The target was a PA2817 family protein from Teredinibacter.

Target sequence: MSDVLGAEYRDFHQQLVIELQAKIKTLPPFNSTETGIIDPDNALFVTRLNALASDLNAQEDGVPLGQWLVSNVIMRYPHITPEIPRDLFWFFGGDCMHFLGEEEIEKFQQLEEAFHDNTATSDNPHTYASLRTALFGVRKLFKAP

Starting minibinder sequence: SIPKEIDRIEFKFRIESKRLQKDYFRERRELEEEGEDEEIEELDEEYEEEFEELIEEFFEEIEEALQ

A model of the two together, with the target as the first chain:
Amino acid sequence: MSDVLGAEYRDFHQQLVIELQAKIKTLPPFNSTETGIIDPDNALFVTRLNALASDLNAQEDGVPLGQWLVSNVIMRYPHITPEIPRDLFWFFGGDCMHFLGEEEIEKFQQLEEAFHDNTATSDNPHTYASLRTALFGVRKLFKAP
Amino acid sequence: SIPKEIDRIEFKFRIESKRLQKDYFRERRELEEEGEDEEIEELDEEYEEEFEELIEEFFEEIEEALQ
Repeated sequence: MSDVLGAEYRDFHQQLVIELQAKIKTLPPFNSTETGIIDPDNALFVTRLNALASDLNAQEDGVPLGQWLVSNVIMRYPHITPEIPRDLFWFFGGDCMHFLGEEEIEKFQQLEEAFHDNTATSDNPHTYASLRTALFGVRKLFKAP
Repeated sequence: SIPKEIDRIEFKFRIESKRLQKDYFRERRELEEEGEDEEIEELDEEYEEEFEELIEEFFEEIEEALQ
């Protein structure tokens, strides 16, 4: 499918992944400085997180990779789960969608509809981030510290 | 215009696909927790049929927009 929402939409989510990457690296077990040998499962996770953060929009691999990362956080690193912005559950889709409530899904749909219509019809279009603030409020926008 | 119509059709398909996925994966997880293997098979078949219907509608709308 073509990219119907455009580069601004993709860049917004790319930034969320970069911010998540930085936050994860401050949390156990990824904040360790004591050994040069790291658990192979933790190393694989970091490798794939780095790959996703470097180019979320790379081909078709970004969405499946994002779904894998979310699943691994939930199963293996539950203390990190609260740091995942809800937007990424919506963005990656698939299995990630069942973590969102019905009200959240409606708001993400409204946000995408508003952004899509705004860029098509407005003389002074709002950014995706500003429309998100209007629909979700500031607190939900910055759920991931 | 034709590009605007195609853009609208693609956006509609995106939204409908995401809602179908949410319903499917949530229900599938519930059945997996209950160990209902036969019902999982039926659910997978139903999902495939529903998704195929969405794809057919998408291509039909695209074809109409191009004519």

Every structure and effect on binding described here came from a prediction model, so each is at best a reasonable guess and none was measured.

The first candidate made two substitutions in the binder's first helix, Q21→G and F25→L. In the starting design, Q21 formed a hydrogen bond with the backbone of target G94, and F25 lay against target G94 and D95. Computed binding went down, and the starting design was kept. The candidate could not be placed reliably on the target, which left no new contacts to inspect. Losing the hydrogen bond, losing the aromatic ring or loosening the helix with glycine could each have contributed.

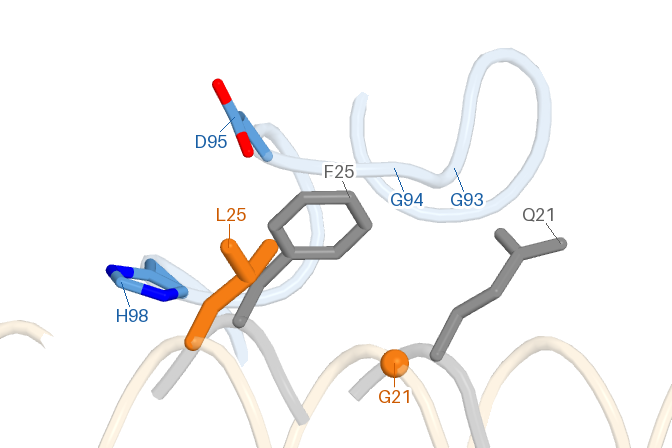
Q21→G and F25→L near target G93, G94, D95 and H98, with old side chains in gray, new ones in orange and target residues in blue. The close-ups each come from a single predicted structure, whose polar contacts are dashed; the text counts only contacts that most of the models share.

The next candidate carried F11→L, earlier in the same helix, where the phenylalanine touched target V4, L5, E112, E113 and H116. Computed binding went up, making this the best design so far. Leucine kept all of those contacts except V4. Elsewhere, binder D7, I15 and R19 gained contacts with target V4, E113 and I105, respectively, while binder K22 lost its salt bridge to target E102. The smaller hydrophobic side chain may have let the helix settle more closely against the target.

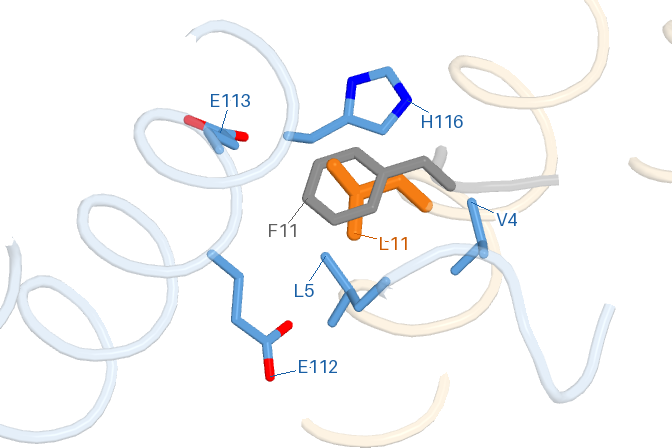
F11→L among target V4, L5, E112, E113 and H116.

With L11 in place, a candidate combined I15→G and K18→Y. Binder I15 had rested on target Q109 and E113, while K18 hydrogen-bonded to the backbone of target W90 and F91 and lay alongside W90 and M97. Computed binding fell sharply, and neither substitution was kept. No dependable bound structure emerged. Both residues had sat in the middle of the binding face, and this pair alone could not show which loss mattered more.

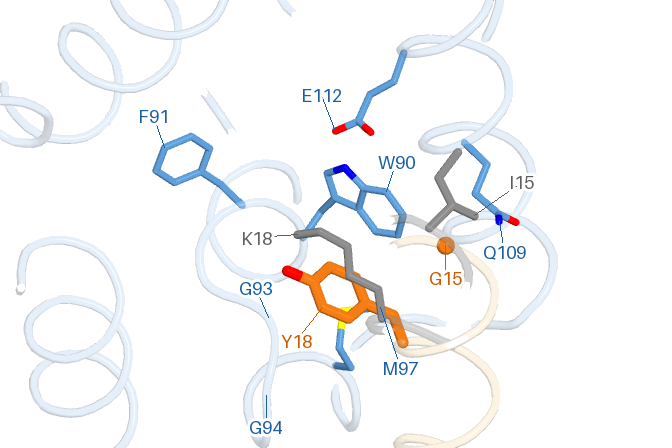
I15→G and K18→Y with target W90, F91, M97, Q109 and E112.

K18→Y was then tried alone, removing the lysine's bonds to the backbone of target W90 and F91 while leaving binder I15 intact. Again computed binding went far down, with no trustworthy placement of the binder. This substitution was therefore enough to cause a large loss. Lysine offers backbone carbonyls a charged amino group on a slender, flexible arm, an arrangement that a bulky tyrosine probably could not reproduce.

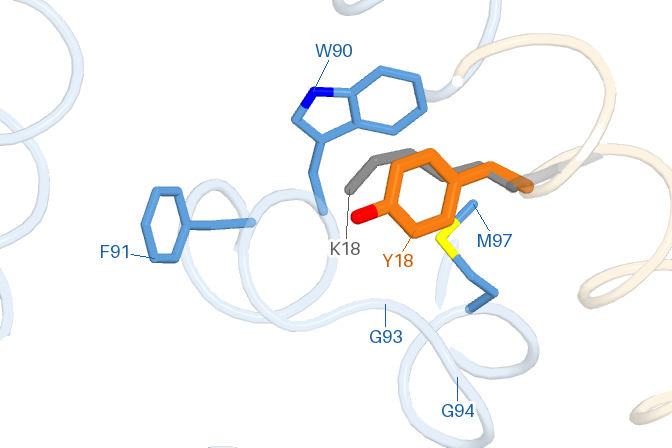
K18→Y laid onto the earlier design's pose, near target W90, F91, G93, G94 and M97.

Q21→T replaced the binder glutamine that touched target G94 and hydrogen-bonded to its backbone. Computed binding dropped, so Q21 stayed. Threonine still touched G94 but made no hydrogen bond. Its hydroxyl sits much closer to the binder's backbone than the glutamine amide does, and it likely fell short of the target loop.

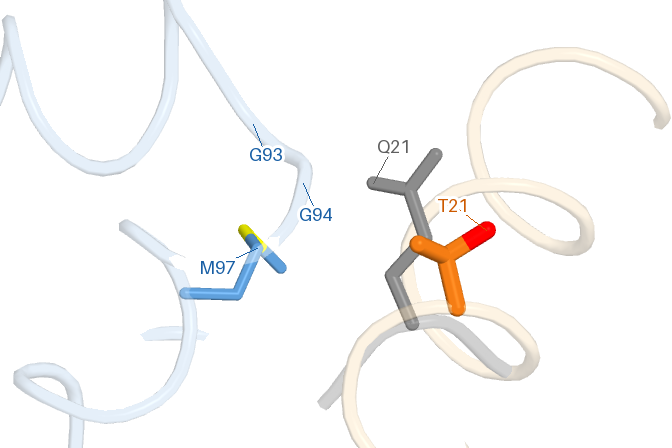
Q21→T beside target G93, G94 and M97.

Near the start of the first helix, D7→N changed a binder residue in contact with target V4 and H116. Computed binding was about the same, and the substitution was not adopted. Asparagine touched the same residues with a similar shape and no charge, suggesting that the negative charge here contributed little.

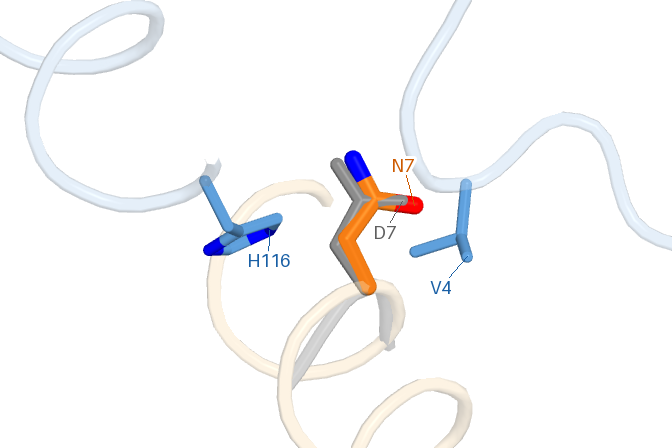
D7→N beside target V4 and H116.

Another candidate introduced R19→H. The binder's arginine had formed a salt bridge with target E102, leaned on I105 and hydrogen-bonded to Q109. Computed binding held steady, and R19 remained. Histidine kept only the bond to Q109, but binder K22 regained its salt bridge to target E102, and binder R26 bonded to the backbone of target L100. Meanwhile K22 lost its own bond to L100, and binder D7 lost contact with target H116. These gains and losses may have roughly cancelled.

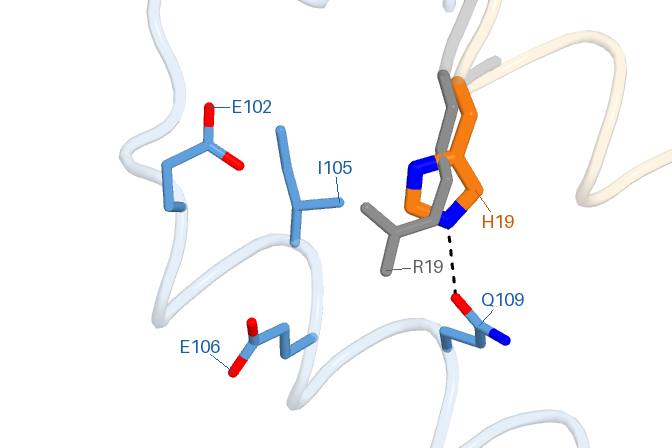
R19→H with target E102, I105, E106 and Q109.

F25→R put a long, positively charged side chain in place of the binder ring that covered target G94 and D95. This sent computed binding down, and the candidate was set aside. Its position on the target was too uncertain to read contacts from. Although arginine could in principle pair with D95, the result hinted that an aromatic face suited this loop better than a complementary charge.

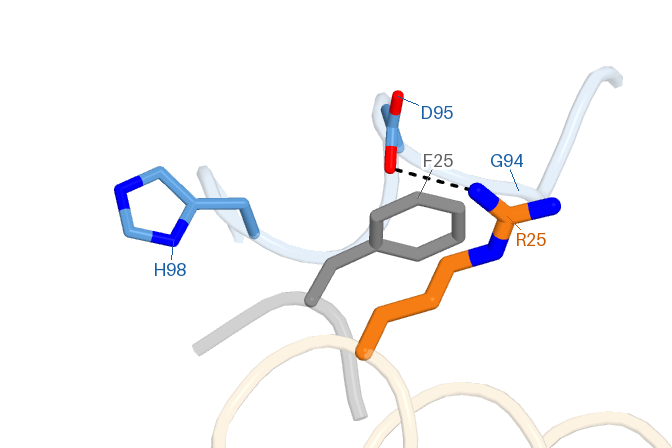
F25→R near target G94, D95 and H98.

Binder position 18 was varied with K18→T, again replacing the lysine that reached the backbone of target W90 and F91. Computed binding went down steeply, and the lysine was retained. The prediction gave no reliable complex. Since a small polar residue and a large aromatic one had both fared badly, crowding alone seemed an unlikely explanation. The site more plausibly depended on lysine's reach and charged tip.

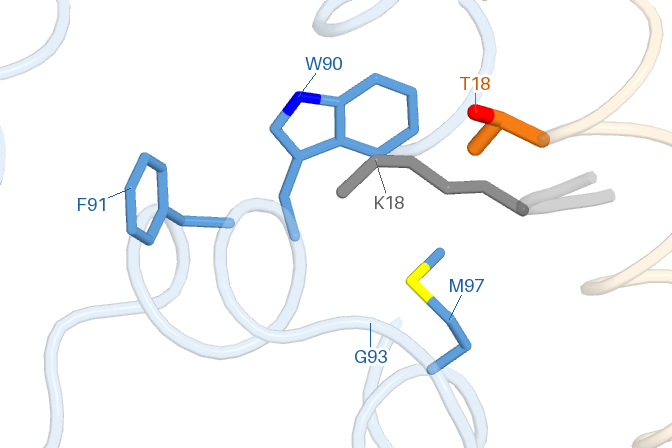
K18→T near target W90, F91, G93 and M97.

F25→M exchanged the binder phenylalanine over target G94 and D95 for a flexible hydrophobic side chain. Computed binding declined, leaving the best design so far unchanged, and the bound arrangement was again uncertain. Hydrophobicity alone appeared insufficient. Glycine leaves the backbone of a loop exposed, and a flat, rigid ring may have covered that surface better than methionine or arginine could.

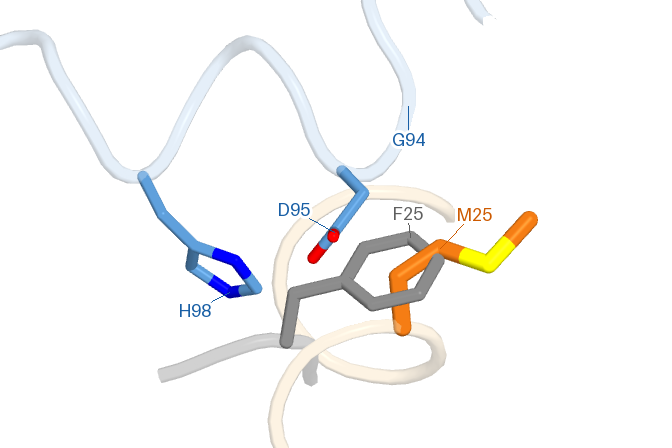
F25→M near target G94, D95 and H98.

D7→S and F25→W came together in the following candidate. Binder D7 had touched target V4 and H116, and F25 had sat on target G94 and D95. Computed binding rose, and both substitutions joined L11 in the best design so far. Serine formed a hydrogen bond with H116, while tryptophan kept the loop contacts and extended to target H98. Binder L11 also picked up target V4, and binder R29 lost its hydrogen bond to H98. The new serine bond and the broader ring were both plausible causes, but neither substitution was tested alone.

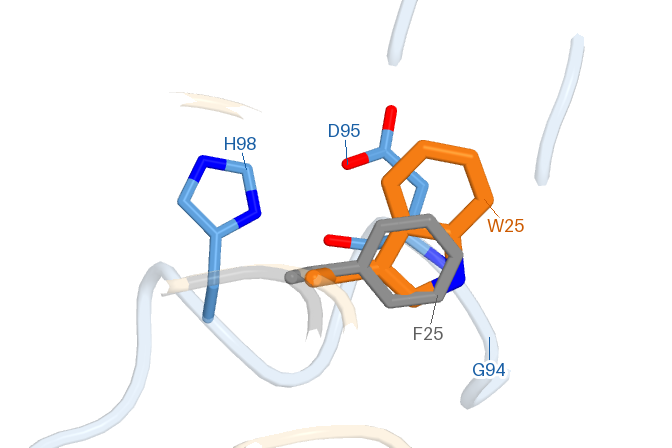
F25→W with target G94, D95 and H98.

On that background, K22→H replaced a binder lysine that lay against target M97 and I105 and hydrogen-bonded to the backbone of L100. Computed binding went up, and H22 was carried forward. Histidine made the same contacts, while binder R19 lost its salt bridge to target E102, so the contacts did not explain the gain. One possibility is that a less flexible side chain gave up less freedom in making the same interactions.

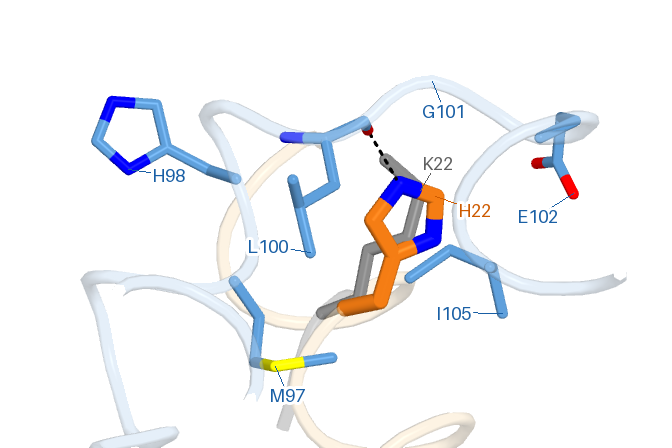
K22→H among target M97, L100, E102 and I105.

Q21→M came next, at the binder glutamine whose amide bonded to the backbone of target G94. Computed binding went down, and the substitution was dropped. Methionine spread across target G93, G94 and M97, and the salt bridge from binder R19 to target E102 returned, but the bond to G94 was gone. As with threonine, nonpolar contact seemed unable to make up for that hydrogen bond.

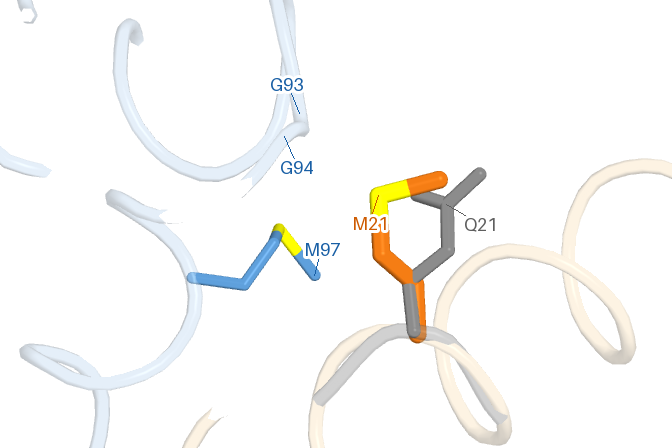
Q21→M beside target G93, G94 and M97.

Farther along the helix, R29→M removed a binder arginine that formed a salt bridge with target D95 and touched H98. There was no clear change in computed binding, and R29 stayed. Methionine preserved only the H98 contact. The salt bridge apparently added little, as is common for charge pairs at the edge of an interface, where water competes for them.

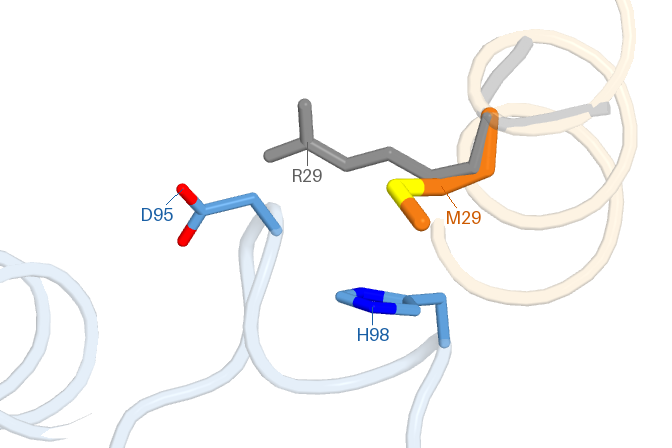
R29→M beside target D95 and H98.

The substitution I15→L altered the branching of the binder side chain resting on target Q109 and E113. Computed binding stayed level, so isoleucine was kept. Leucine held those contacts and added target W90 and E112. Binder R19 regained its salt bridge to target E102 but lost its bond to Q109, and binder L11 lost contact with target L5. The substitution seemed to redistribute contacts without improving the overall fit.

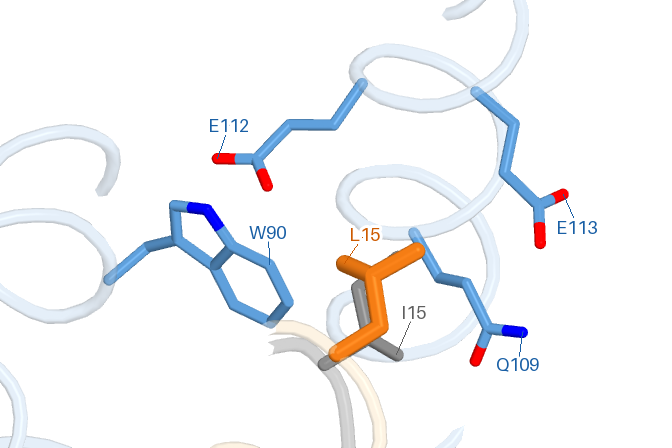
I15→L among target W90, Q109, E112 and E113.

One candidate paired E10→K with R29→V. Binder E10 had hydrogen-bonded to target S2 and touched V4, while R29 had paired with target D95 and touched H98. The pair left computed binding essentially unchanged and was not adopted. Lysine contacted target M1 and V4, and valine still reached H98. Both positions appeared tolerant, although opposing effects of the two substitutions could not be excluded.

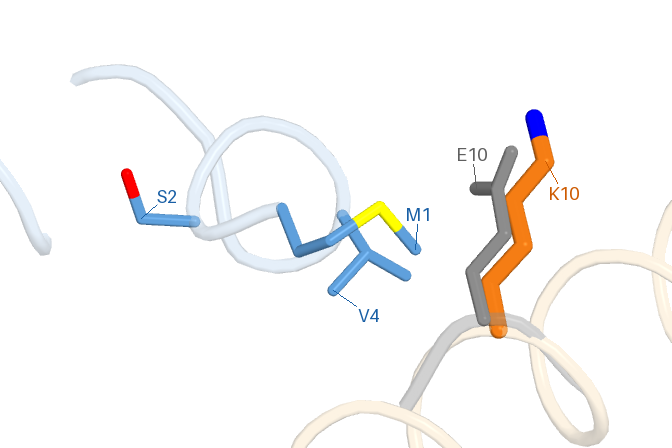
E10→K near target M1, S2 and V4.

Q21→M was also tried together with E32→Q. Binder Q21 supplied the bond to the backbone of target G94, whereas E32 had no consistent contact with the target. Computed binding fell, and neither substitution was carried forward. Methionine again touched target G93, G94 and M97, binder R19 again paired with target E102, and Q32 found no lasting partner. Because Q21→M had lowered computed binding by itself, it was the likelier cause.

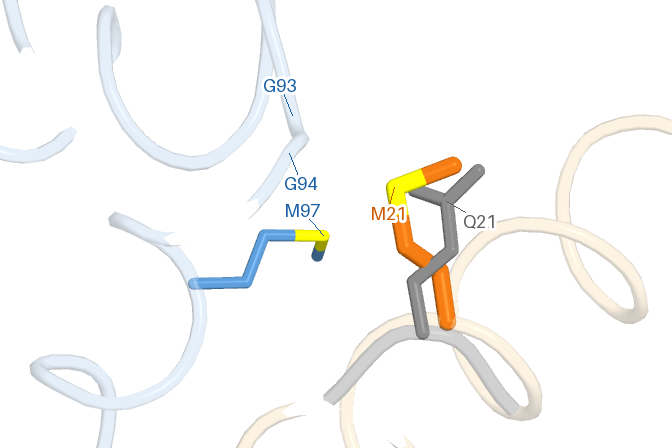
Q21→M with target G93, G94 and M97.

In the binder's second helix, I55→V shortened a residue that made no persistent contact with the target. Computed binding was much as before, and I55 was retained. Valine likewise stayed out of the interface. Binder E10 lost its hydrogen bond to target S2 at no evident cost, which suggested that this bond was dispensable.

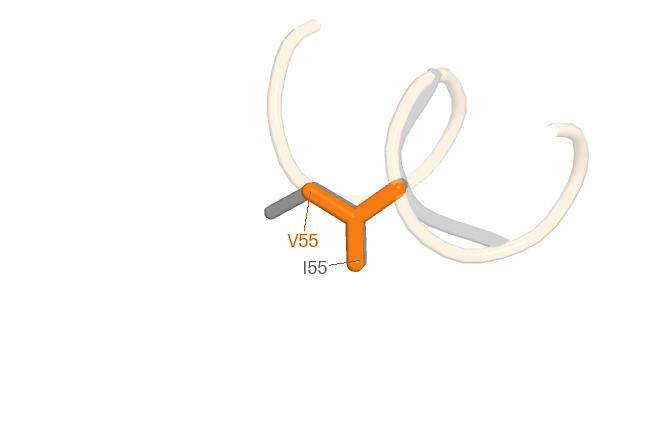
I55→V, with no target residue close enough to be drawn.

E10→Q removed the charge from the binder glutamate that bonded to target S2 and touched V4. Computed binding showed no real change, and E10 stayed. Glutamine contacted target M1 and V4 without the S2 bond, just as lysine had. This part of the target seemed to have little preference for the charge facing it.

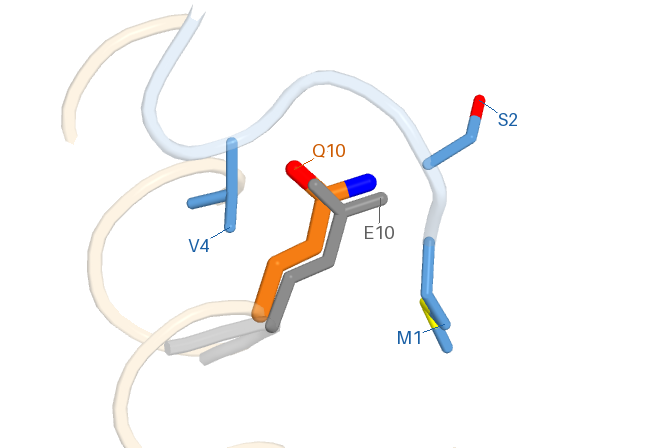
E10→Q near target M1, S2 and V4.

The best design overall carried D7→S, F11→L, K22→H and F25→W. Its computed binding was far above that of the starting design, and its interface was predicted with confidence.

Final minibinder sequence: SIPKEISRIELKFRIESKRLQHDYWRERRELEEEGEDEEIEELDEEYEEEFEELIEEFFEEIEEALQ

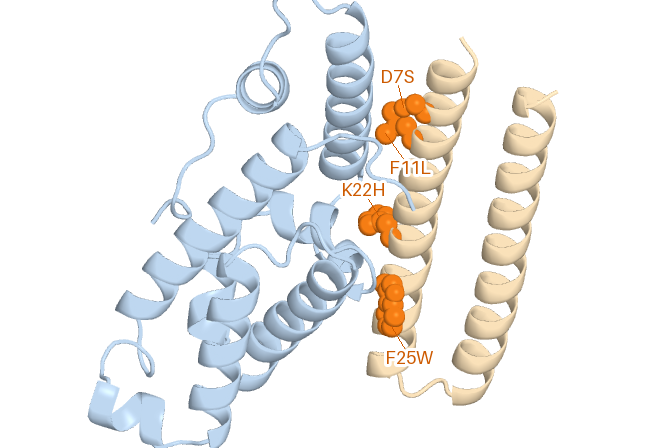
The whole final complex, with the target in pale blue, the binder in pale orange and the side chains that differ from the start as orange spheres.

Taken together, the predictions favored a binder whose first helix ran from target H116 and E112 to the stretch spanning W90 to I105, supplying hydrogen bonds to exposed target backbone. Binder position 18 was the most sensitive of those tested and called for lysine to reach target W90 and F91. Position 21 did best with glutamine bonding to target G94. At position 22, histidine was preferred to lysine, lying on target M97 and I105 and bonding to the backbone of L100.

Hydrophobic size had to suit each site. The predictions preferred leucine to phenylalanine at binder position 11 and accepted either isoleucine or leucine at 15. At 25 they favored an aromatic ring over target G94 and D95, with tryptophan giving a gain in the company of serine at 7. Binder R14, which bonded to target Y9 and paired with E112, and binder R26, which bonded to the backbone of target H98 and L100, were also part of the modelled interface, but their importance went untested.

The predictions argued against tyrosine or threonine at binder position 18, against trading the hydrogen bond at 21 for nonpolar contact, and against the nonaromatic residues tried at 25. Positions 10, 19, 29 and 55 tolerated the substitutions made there, and salt bridges to target D95 and E102 appeared expendable. On the whole, computed binding seemed to depend more on well-placed bonds to the target's backbone and on side-chain shape than on those charge pairs or on simply touching more of the target.